# A minibinder on the helical face of sigma-24

The surface covered by the binder on its target, the bacterial RNA polymerase subunit sigma-24, was mostly helical: a patch of leucine, isoleucine, valine, methionine and alanine side chains bordered by charged residues. Nothing was measured at the bench, and every structure and outcome below came from computational prediction.

Target sequence: MATFEAIVSTYEGALLRYAHRLLQNRDTAQDVVQDTFIRLYRTWQDPFEPGPAIQTWLYRVAHNSAVDHVRRESRMESLHLKHAAEHAEETAPAPDQHLCAVGDEAERAARALETLSLRDRQLILLKVYEEKSYKEISAITGLSVSNVGYSLHHAMKKLAAALHESTPPPSP

Starting binder sequence: MREKVERIIEQANKDIEYAEKNPNEEGEERLDDAYFYAFKIIFTVIDLGPTPENRELGRELLEELRKLFEALERVEARMQ

Predicted complex (target, then binder):
């Protein structure tokens, strides 16, 4: 039998890594993990068993929380972009020139990942990094098993194309 | 970390070779597996810290990934 605190200790690190890879935003990832464990606490019934069932539940709840956070952020960003566009003629001067080119491959890979929809990123992360089966991914995302396979294959092709396009030649 | 990535690349190449020799449903599944292995490299690159050694490793890994995607696309086209 495990206490609520034992479950948090067991899964918090993994959930945070998952959410951070999904969202590429540390603060939002922390919020998602917090939301997930708040929901667990609210539904907590003793005894609670560590294992596949609780893990699947935690990832499903974290997934849904991440979707909600992204939808709110996208709506807020659209409002901010519309407001910024209305004031474009008032923009401040451009920042100073970059003094060194950062050919950071981690940043290039992260940018390629960001070109994918949240759903595509979720599918790739769940399959590749979390090593979930198509059936497990179906339970987490709500897609049918056949749609998981189709969507995942399509997402992989999009990511590969994005990486190819983001590989500029060396400067002259 | 190099040993882990080298095993990932080796496994991807084995799956690509299998798919090339077996243009059937099992070969298609192996090709998908090879794509999955290749994408583990992407996340390895993303997780690298900002050191000179890691910048060079990231460049090497993205180059290996580019080679893997070229092979994957070539084999997939033959299977169509």
């Amino acid at each position: 039998m495990a206490t609520f605190e034992a479950i948090v200790s067991t899964y918090e690190g993994a959930l945070l890594r998952y959410a951070h890879r999904l969202l590429q935003n540390r603060d939002t990832a922390q919020d998602v993990v917090q939301d997930t464990f708040i929901r667990l606490y609210r539904t907590w019934q003793d005894p609670f068993e560590p294992g596949p069932a609780i893990q699947t539940w935690l990832y499903r709840v974290a997934h849904n929380s991440a979707v909600d956070h992204v939808r709110r952020e996208s709506r807020m960003e659209s409002l901010h972009l519309k407001h910024a566009a209305e004031h474009a003629e008032e923009t401040a001067p451009a920042p100073d020139q970059h003094l060194c080119a950062v050919g950071d491959e981690a940043e290039r890979a992260a940018r390629a990942l960001e070109t994918l929809s949240l759903r595509d990123r979720q599918l790739i992360l769940l399959k590749v990094y979390e090593e979930k089966s198509y059936k497990e991914i179906s339970a987490i995302t709500g897609l049918s098993v056949s749609n998981v396979g189709y969507s995942l294959h399509h997402a992989m092709k999009k990511l590969a194309a994005a990486l190819h396009e983001s590989t500029p030649p060396p400067s002259p | 970390m190099r040993e882990k990535v080298e095993r990932i690349i080796e496994q991807a190449n084995k799956d690509i070779e299998y798919a090339e020799k077996n243009p059937n449903e099992e070969g298609e599944e192996r090709l998908d597996d090879a794509y999955f292995y290749a994408f583990k490299i992407i996340f390895t690159v993303i997780d690298l810290g900002p050191t000179p050694e890691n910048r060079e490793l990231g460049r090497e890994l993205l180059e290996e990934l580019r080679k893997l995607f070229e092979a994957l696309e070539r084999v997939e086209a033959r299977m169509q």

The 80-residue minibinder met this surface with helices 2 and 3. In each round, a script applied changes to the best design so far, called the incumbent.

## The footprint of helices 2 and 3

Round 1 put glycine in place of Tyr35 and valine in place of Asp47, both on binder helix 2. Tyr35 had rested against the target's Met156 and Lys157, and Asp47 had formed a salt bridge with its Arg21. Predicted binding after these changes deteriorated sharply, and the starting design remained the incumbent. The variant could not be placed reliably on the target. Glycine removed a packing surface and may have loosened the helix, while valine removed a charge partner, so either could have been responsible.

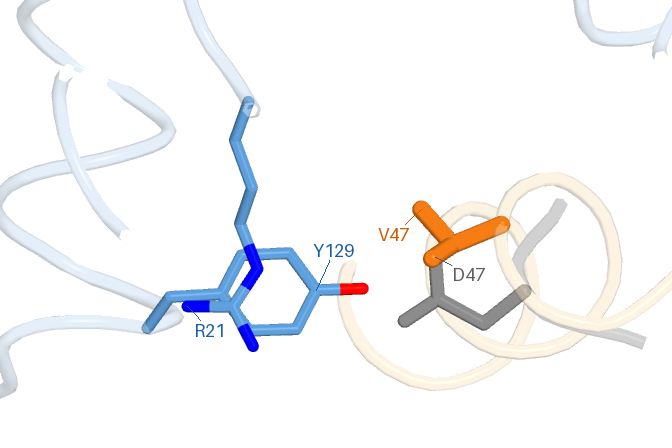
Valine in place of binder Asp47 near target Arg21 and Tyr129, with the old side chain gray, the new one orange and target residues blue. In every panel, a dashed line is a polar contact in that particular model; the text goes by what most predictions agree on, which may be fewer bonds.

Round 2 put lysine in place of Gly58 on binder helix 3, where the glycine had only grazed target Glu105. Against the incumbent, lysine likely lost on predicted binding, and it was dropped. No dependable bound arrangement emerged. The nearby negative charge might have suited lysine, but perhaps the site did not easily accommodate a long side chain.

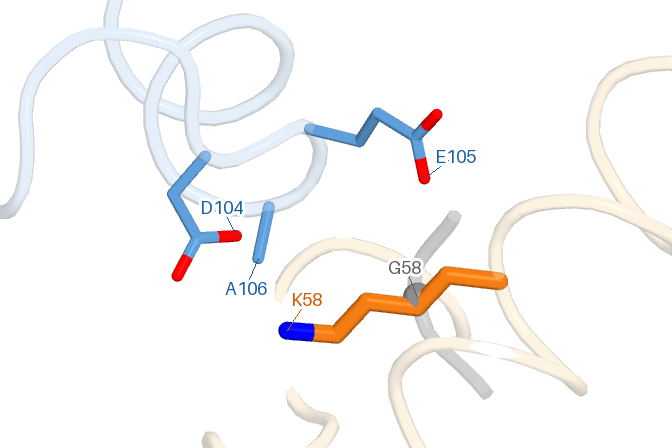
Lysine in place of binder Gly58, with target Asp104, Glu105 and Ala106.

Round 3 tried glutamate in place of Phe39, whose ring on binder helix 2 had lain against target Val128, Met156 and Leu159. The prediction marked this variant as affinity-lowering, and it was set aside. Its position on the target was uncertain, plausibly because burying a charge among nonpolar side chains is costly.

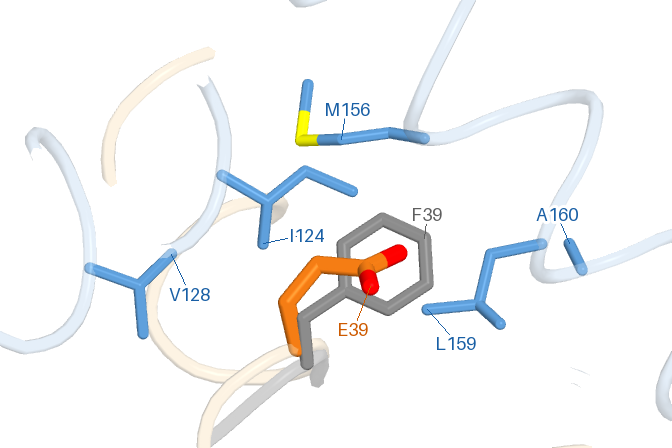
Glutamate in place of binder Phe39, with target Ile124, Val128, Met156, Leu159 and Ala160.

Round 4 combined tryptophan in place of Phe39 with tyrosine in place of Arg55. The phenylalanine had occupied that same nonpolar site, while Arg55, on binder helix 3, had just brushed target Glu105. So changed, the binder was expected to bind the target less readily, and the incumbent stood. No new contacts could be trusted. Tryptophan may have been too bulky, although its effect could not be separated from that of the tyrosine.

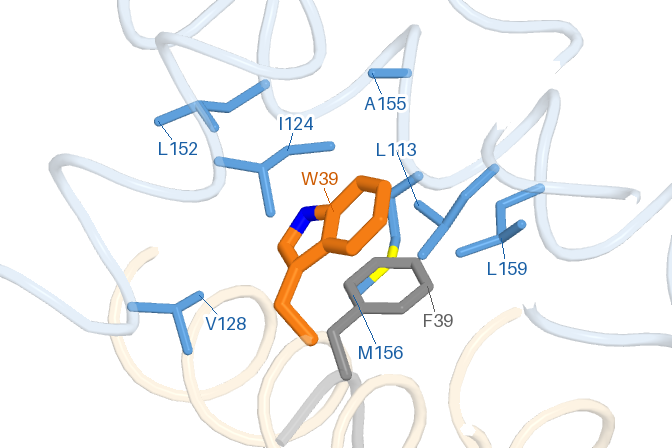
Tryptophan in place of binder Phe39, among target residues including Ile124, Val128, Met156 and Leu159.

Round 5 put tyrosine in place of Phe43 on binder helix 2 and leucine in place of Arg59 on helix 3. Phe43 had touched target Arg21, Leu113, Ile124, Leu125 and Val128, and Arg59 had leaned on target Glu105. Modelled binding deteriorated, and neither change was kept. The complex was too uncertain to read, but a hydroxyl in a largely nonpolar site and the loss of a positive charge beside Glu105 were both possible causes.

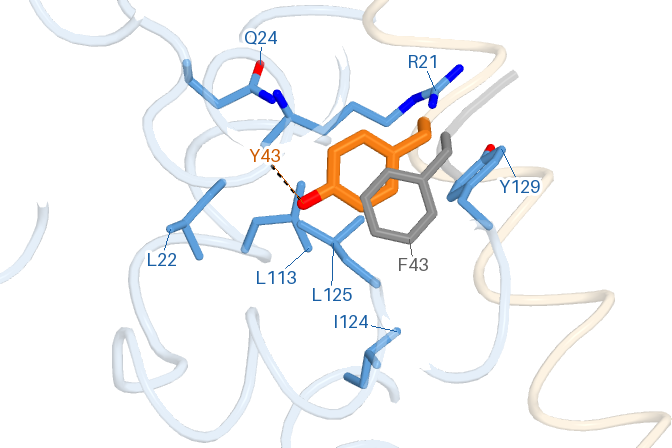
Tyrosine in place of binder Phe43, among target residues including Arg21, Leu113, Ile124, Leu125 and Tyr129.

Round 6 tried methionine in place of Phe39, the binder ring that had contacted target Val128, Met156 and Leu159. Against the incumbent, methionine likely won on predicted binding, and this variant took over. Met39 kept those partners and also reached target Ile124. Its flexible, nonpolar chain probably followed the shape of the site better than a rigid ring did.

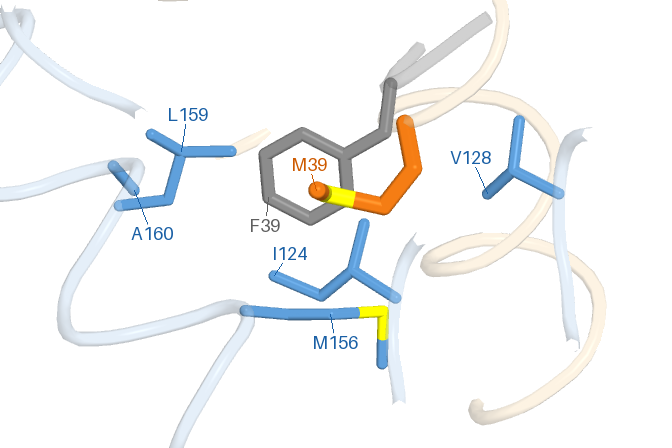
Methionine in place of binder Phe39, with target Ile124, Val128, Met156, Leu159 and Ala160.

## The helix 3 flank

Round 7 put tyrosine in place of Phe69 and leucine in place of Glu76 on the binder. Phe69 had sat against target Ala160. Glu76 had touched and hydrogen-bonded to target His153 and formed a salt bridge with Lys157. The variant was computed to be affinity-lowering and was discarded. Tyr69 still met Ala160, but Leu76 scarcely reached Lys157. The lost polar interactions offered the simplest explanation, though the tyrosine may also have contributed.

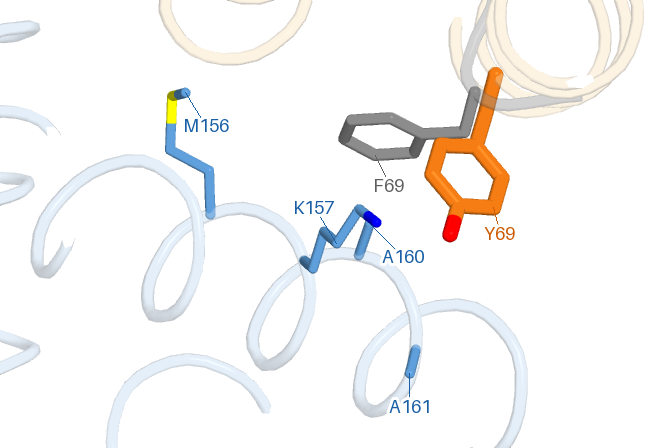
Tyrosine in place of binder Phe69, with target Met156, Lys157, Ala160 and Ala161.

Round 8 put arginine in place of Gly58 and asparagine in place of Arg59. In the incumbent, Gly58 had skimmed target Glu105, while Arg59 had lain against it in a salt bridge. With this pair, the binder was predicted to bind less readily, and the incumbent stayed. Arg58 made only glancing contact with target Asp104 and Ala106, and Asn59 had no consistent partner. Moving the positive charge by one position apparently failed to replace the salt bridge.

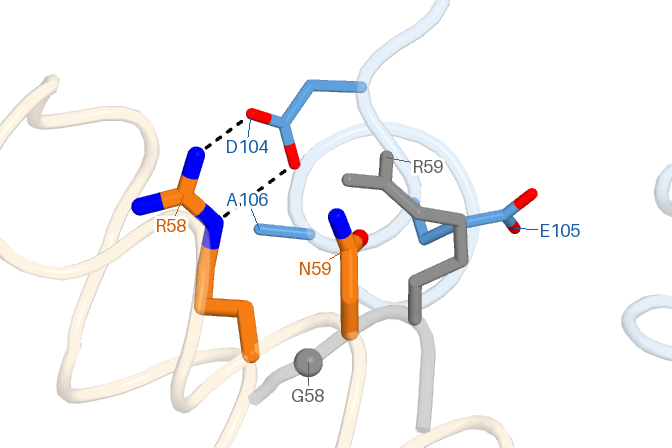
Arginine in place of binder Gly58 and asparagine in place of Arg59, with target Asp104, Glu105 and Ala106.

## The nonpolar center

Round 9 tried glutamine in place of Met39, the binder side chain that had nestled among target Ile124, Val128, Met156 and Leu159. Predicted binding deteriorated greatly, so methionine was retained. The variant had no trustworthy placement. Because glutamine resembles methionine in length and flexibility, the result suggested that the site also required nonpolar character.

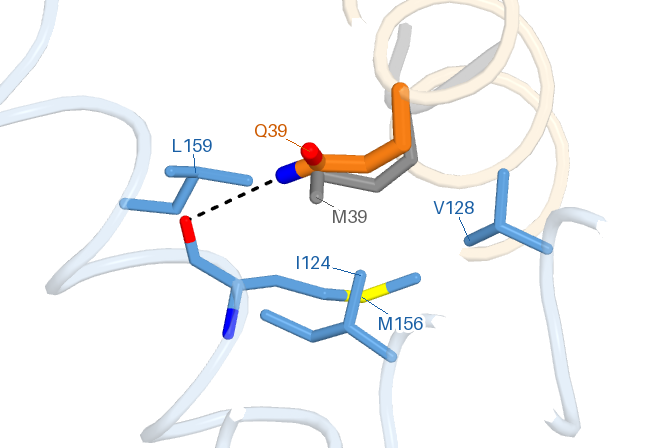
Glutamine in place of binder Met39, with target Ile124, Val128, Met156 and Leu159.

Round 10 put leucine in place of Phe43, which in the incumbent had touched target Leu113, Ile124, Leu125, Val128 and Tyr129. Leucine likely tied on computed binding, and the incumbent kept its phenylalanine. Leu43 held on to Leu125, Val128 and Tyr129 but no longer reached Leu113 or Ile124. A smaller hydrophobic side chain seemed sufficient, provided it fitted the remaining surface.

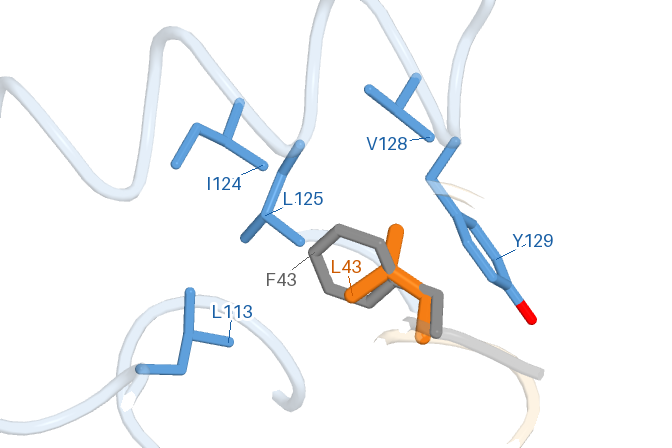
Leucine in place of binder Phe43, with target Leu113, Ile124, Leu125, Val128 and Tyr129.

## The rim and positions beyond it

Round 11 put tyrosine in place of Phe36 on binder helix 2 and phenylalanine in place of Leu62 on helix 3. The old residues had contacted target Lys127 and Glu105, respectively. The prediction classed the variant as affinity-enhancing, and it became the incumbent. Tyr36 touched target Lys127 and Val128, while Phe62 spread across Glu105, Arg108, Ala109 and Leu163. Elsewhere, binder Tyr35 and Glu76 gained packing against target Lys157, and binder Phe69 against target Leu163. The larger ring at 62 may have filled spare space, but neither change was tested alone.

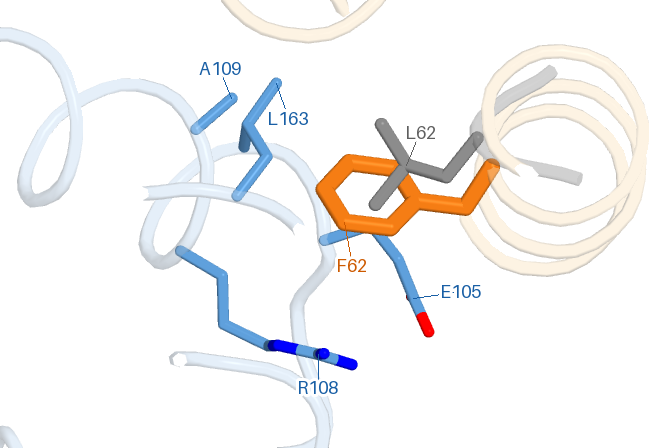
Phenylalanine in place of binder Leu62, with target Glu105, Arg108, Ala109 and Leu163.

Round 12 put asparagine in place of Asp33 and leucine in place of Ile46, both on binder helix 2. Asp33 had made no lasting contact, and Ile46 had covered target Ala109 and Ala110. The binder was now expected to bind the target more readily, and both changes were carried forward. Leu46 covered the same alanines and Asn33 still lacked a partner, so the contacts did not explain the gain. Leucine's greater preference for helices was one possibility, and the removal of a negative charge another.

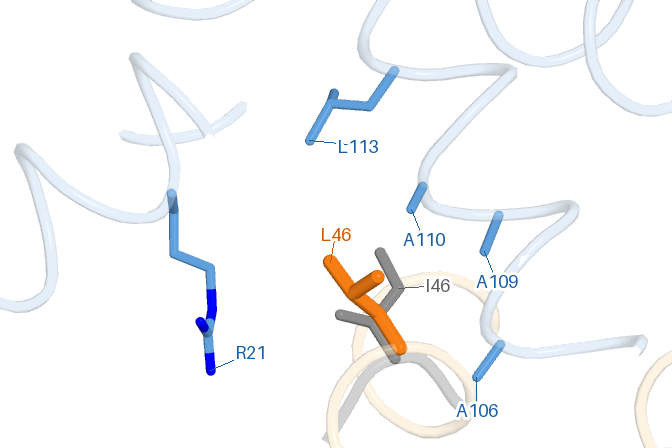
Leucine in place of binder Ile46, with target Arg21, Ala106, Ala109, Ala110 and Leu113.

Round 13 put alanine in place of Glu10 and asparagine in place of Asp15 on binder helix 1, where neither residue had consistently touched the target. Modelled binding improved, making this the incumbent. The new residues also stayed off the interface, but the backbone of binder Leu46 gained a hydrogen bond to target Arg21. Any effect was presumably indirect, through helix stability or overall charge, and could not be assigned to either change.

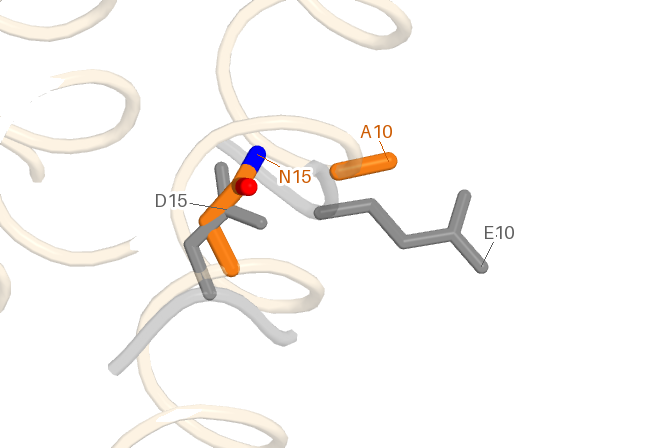
Alanine in place of binder Glu10 and asparagine in place of Asp15, with no target residue near enough to draw.

## The sites around target Val128

Round 14 put phenylalanine in place of Met39, which in this incumbent had contacted target Val128, Met156 and Leu159. Phenylalanine likely lost on predicted binding by a wide margin, and methionine stayed. The ring kept those partners and even added target Ala160, so lost contacts were not the explanation. As in round 6, an adaptable shape seemed to matter more than bulk.

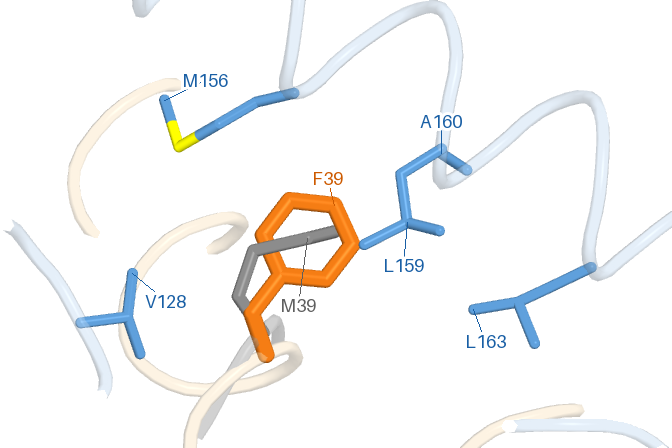
Phenylalanine in place of binder Met39, with target Val128, Met156, Leu159, Ala160 and Leu163.

Round 15 put isoleucine in place of Phe43 and tyrosine in place of Phe69 on the binder. Phe43 had lain against target Leu113, Ile124, Leu125, Val128 and Tyr129, and Phe69 against Ala160 and Leu163. The variant was computed to be strongly affinity-lowering and was not kept. Ile43 retained only Val128 and Tyr129, while Tyr69 left Leu163 and touched target Ala160, Ala161 and His164. Binder Val45 lost contact with target Ala106, and the hydrogen bonds from binder Leu46 to target Arg21 and from binder Asp47 to target Tyr129 disappeared. Isoleucine, branched close to the backbone, may have fitted less well than leucine had, but Tyr69 was also present in the loss of round 7.

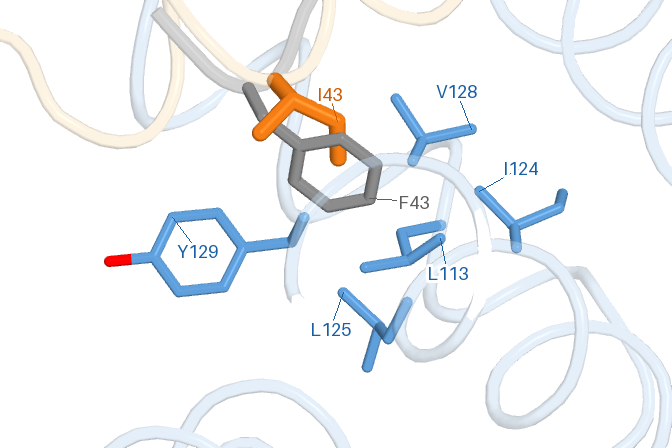
Isoleucine in place of binder Phe43, with target Leu113, Ile124, Leu125, Val128 and Tyr129.

## The whole interface

The best design was the one from round 13, carrying Ala10, Asn15, Asn33, Tyr36, Met39, Leu46 and Phe62. Its predicted binding was far better than that of the start, and its interface was modelled with confidence.

Final binder sequence: MREKVERIIAQANKNIEYAEKNPNEEGEERLDNAYYYAMKIIFTVLDLGPTPENRELGRELFEELRKLFEALERVEARMQ

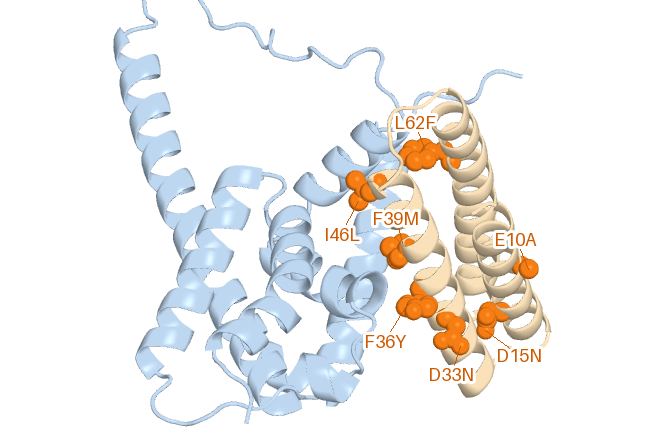
The final complex, with the target pale blue, the binder pale orange and side chains that differ from the start as orange spheres.

The predictions favored a hydrophobic stripe along binder helix 2, formed by positions 39, 42, 43, 45 and 46. The clearest preference was at 39, facing target Val128, Met156 and Leu159, where flexible, nonpolar methionine outdid phenylalanine and glutamine. Position 43 accepted phenylalanine or leucine. Tyr36 with Phe62, Asn33 with Leu46, and Ala10 with Asn15 were favored as pairs.

Around that stripe, the favored design packed Tyr35, Phe62 and Phe69 against the target and kept polar links from binder to target: Asp32 to His153, Lys40 to Glu131, Asp47 to Arg21 and Tyr129, and Glu76 to Lys157. The predictions argued against polar, charged or aromatic residues at binder position 39 and long, positive side chains at 58. Less certainly, because these changes came in pairs, they also disfavored tyrosine or isoleucine at 43, tyrosine at 69, and giving up Tyr35, Asp47, Arg59 or Glu76.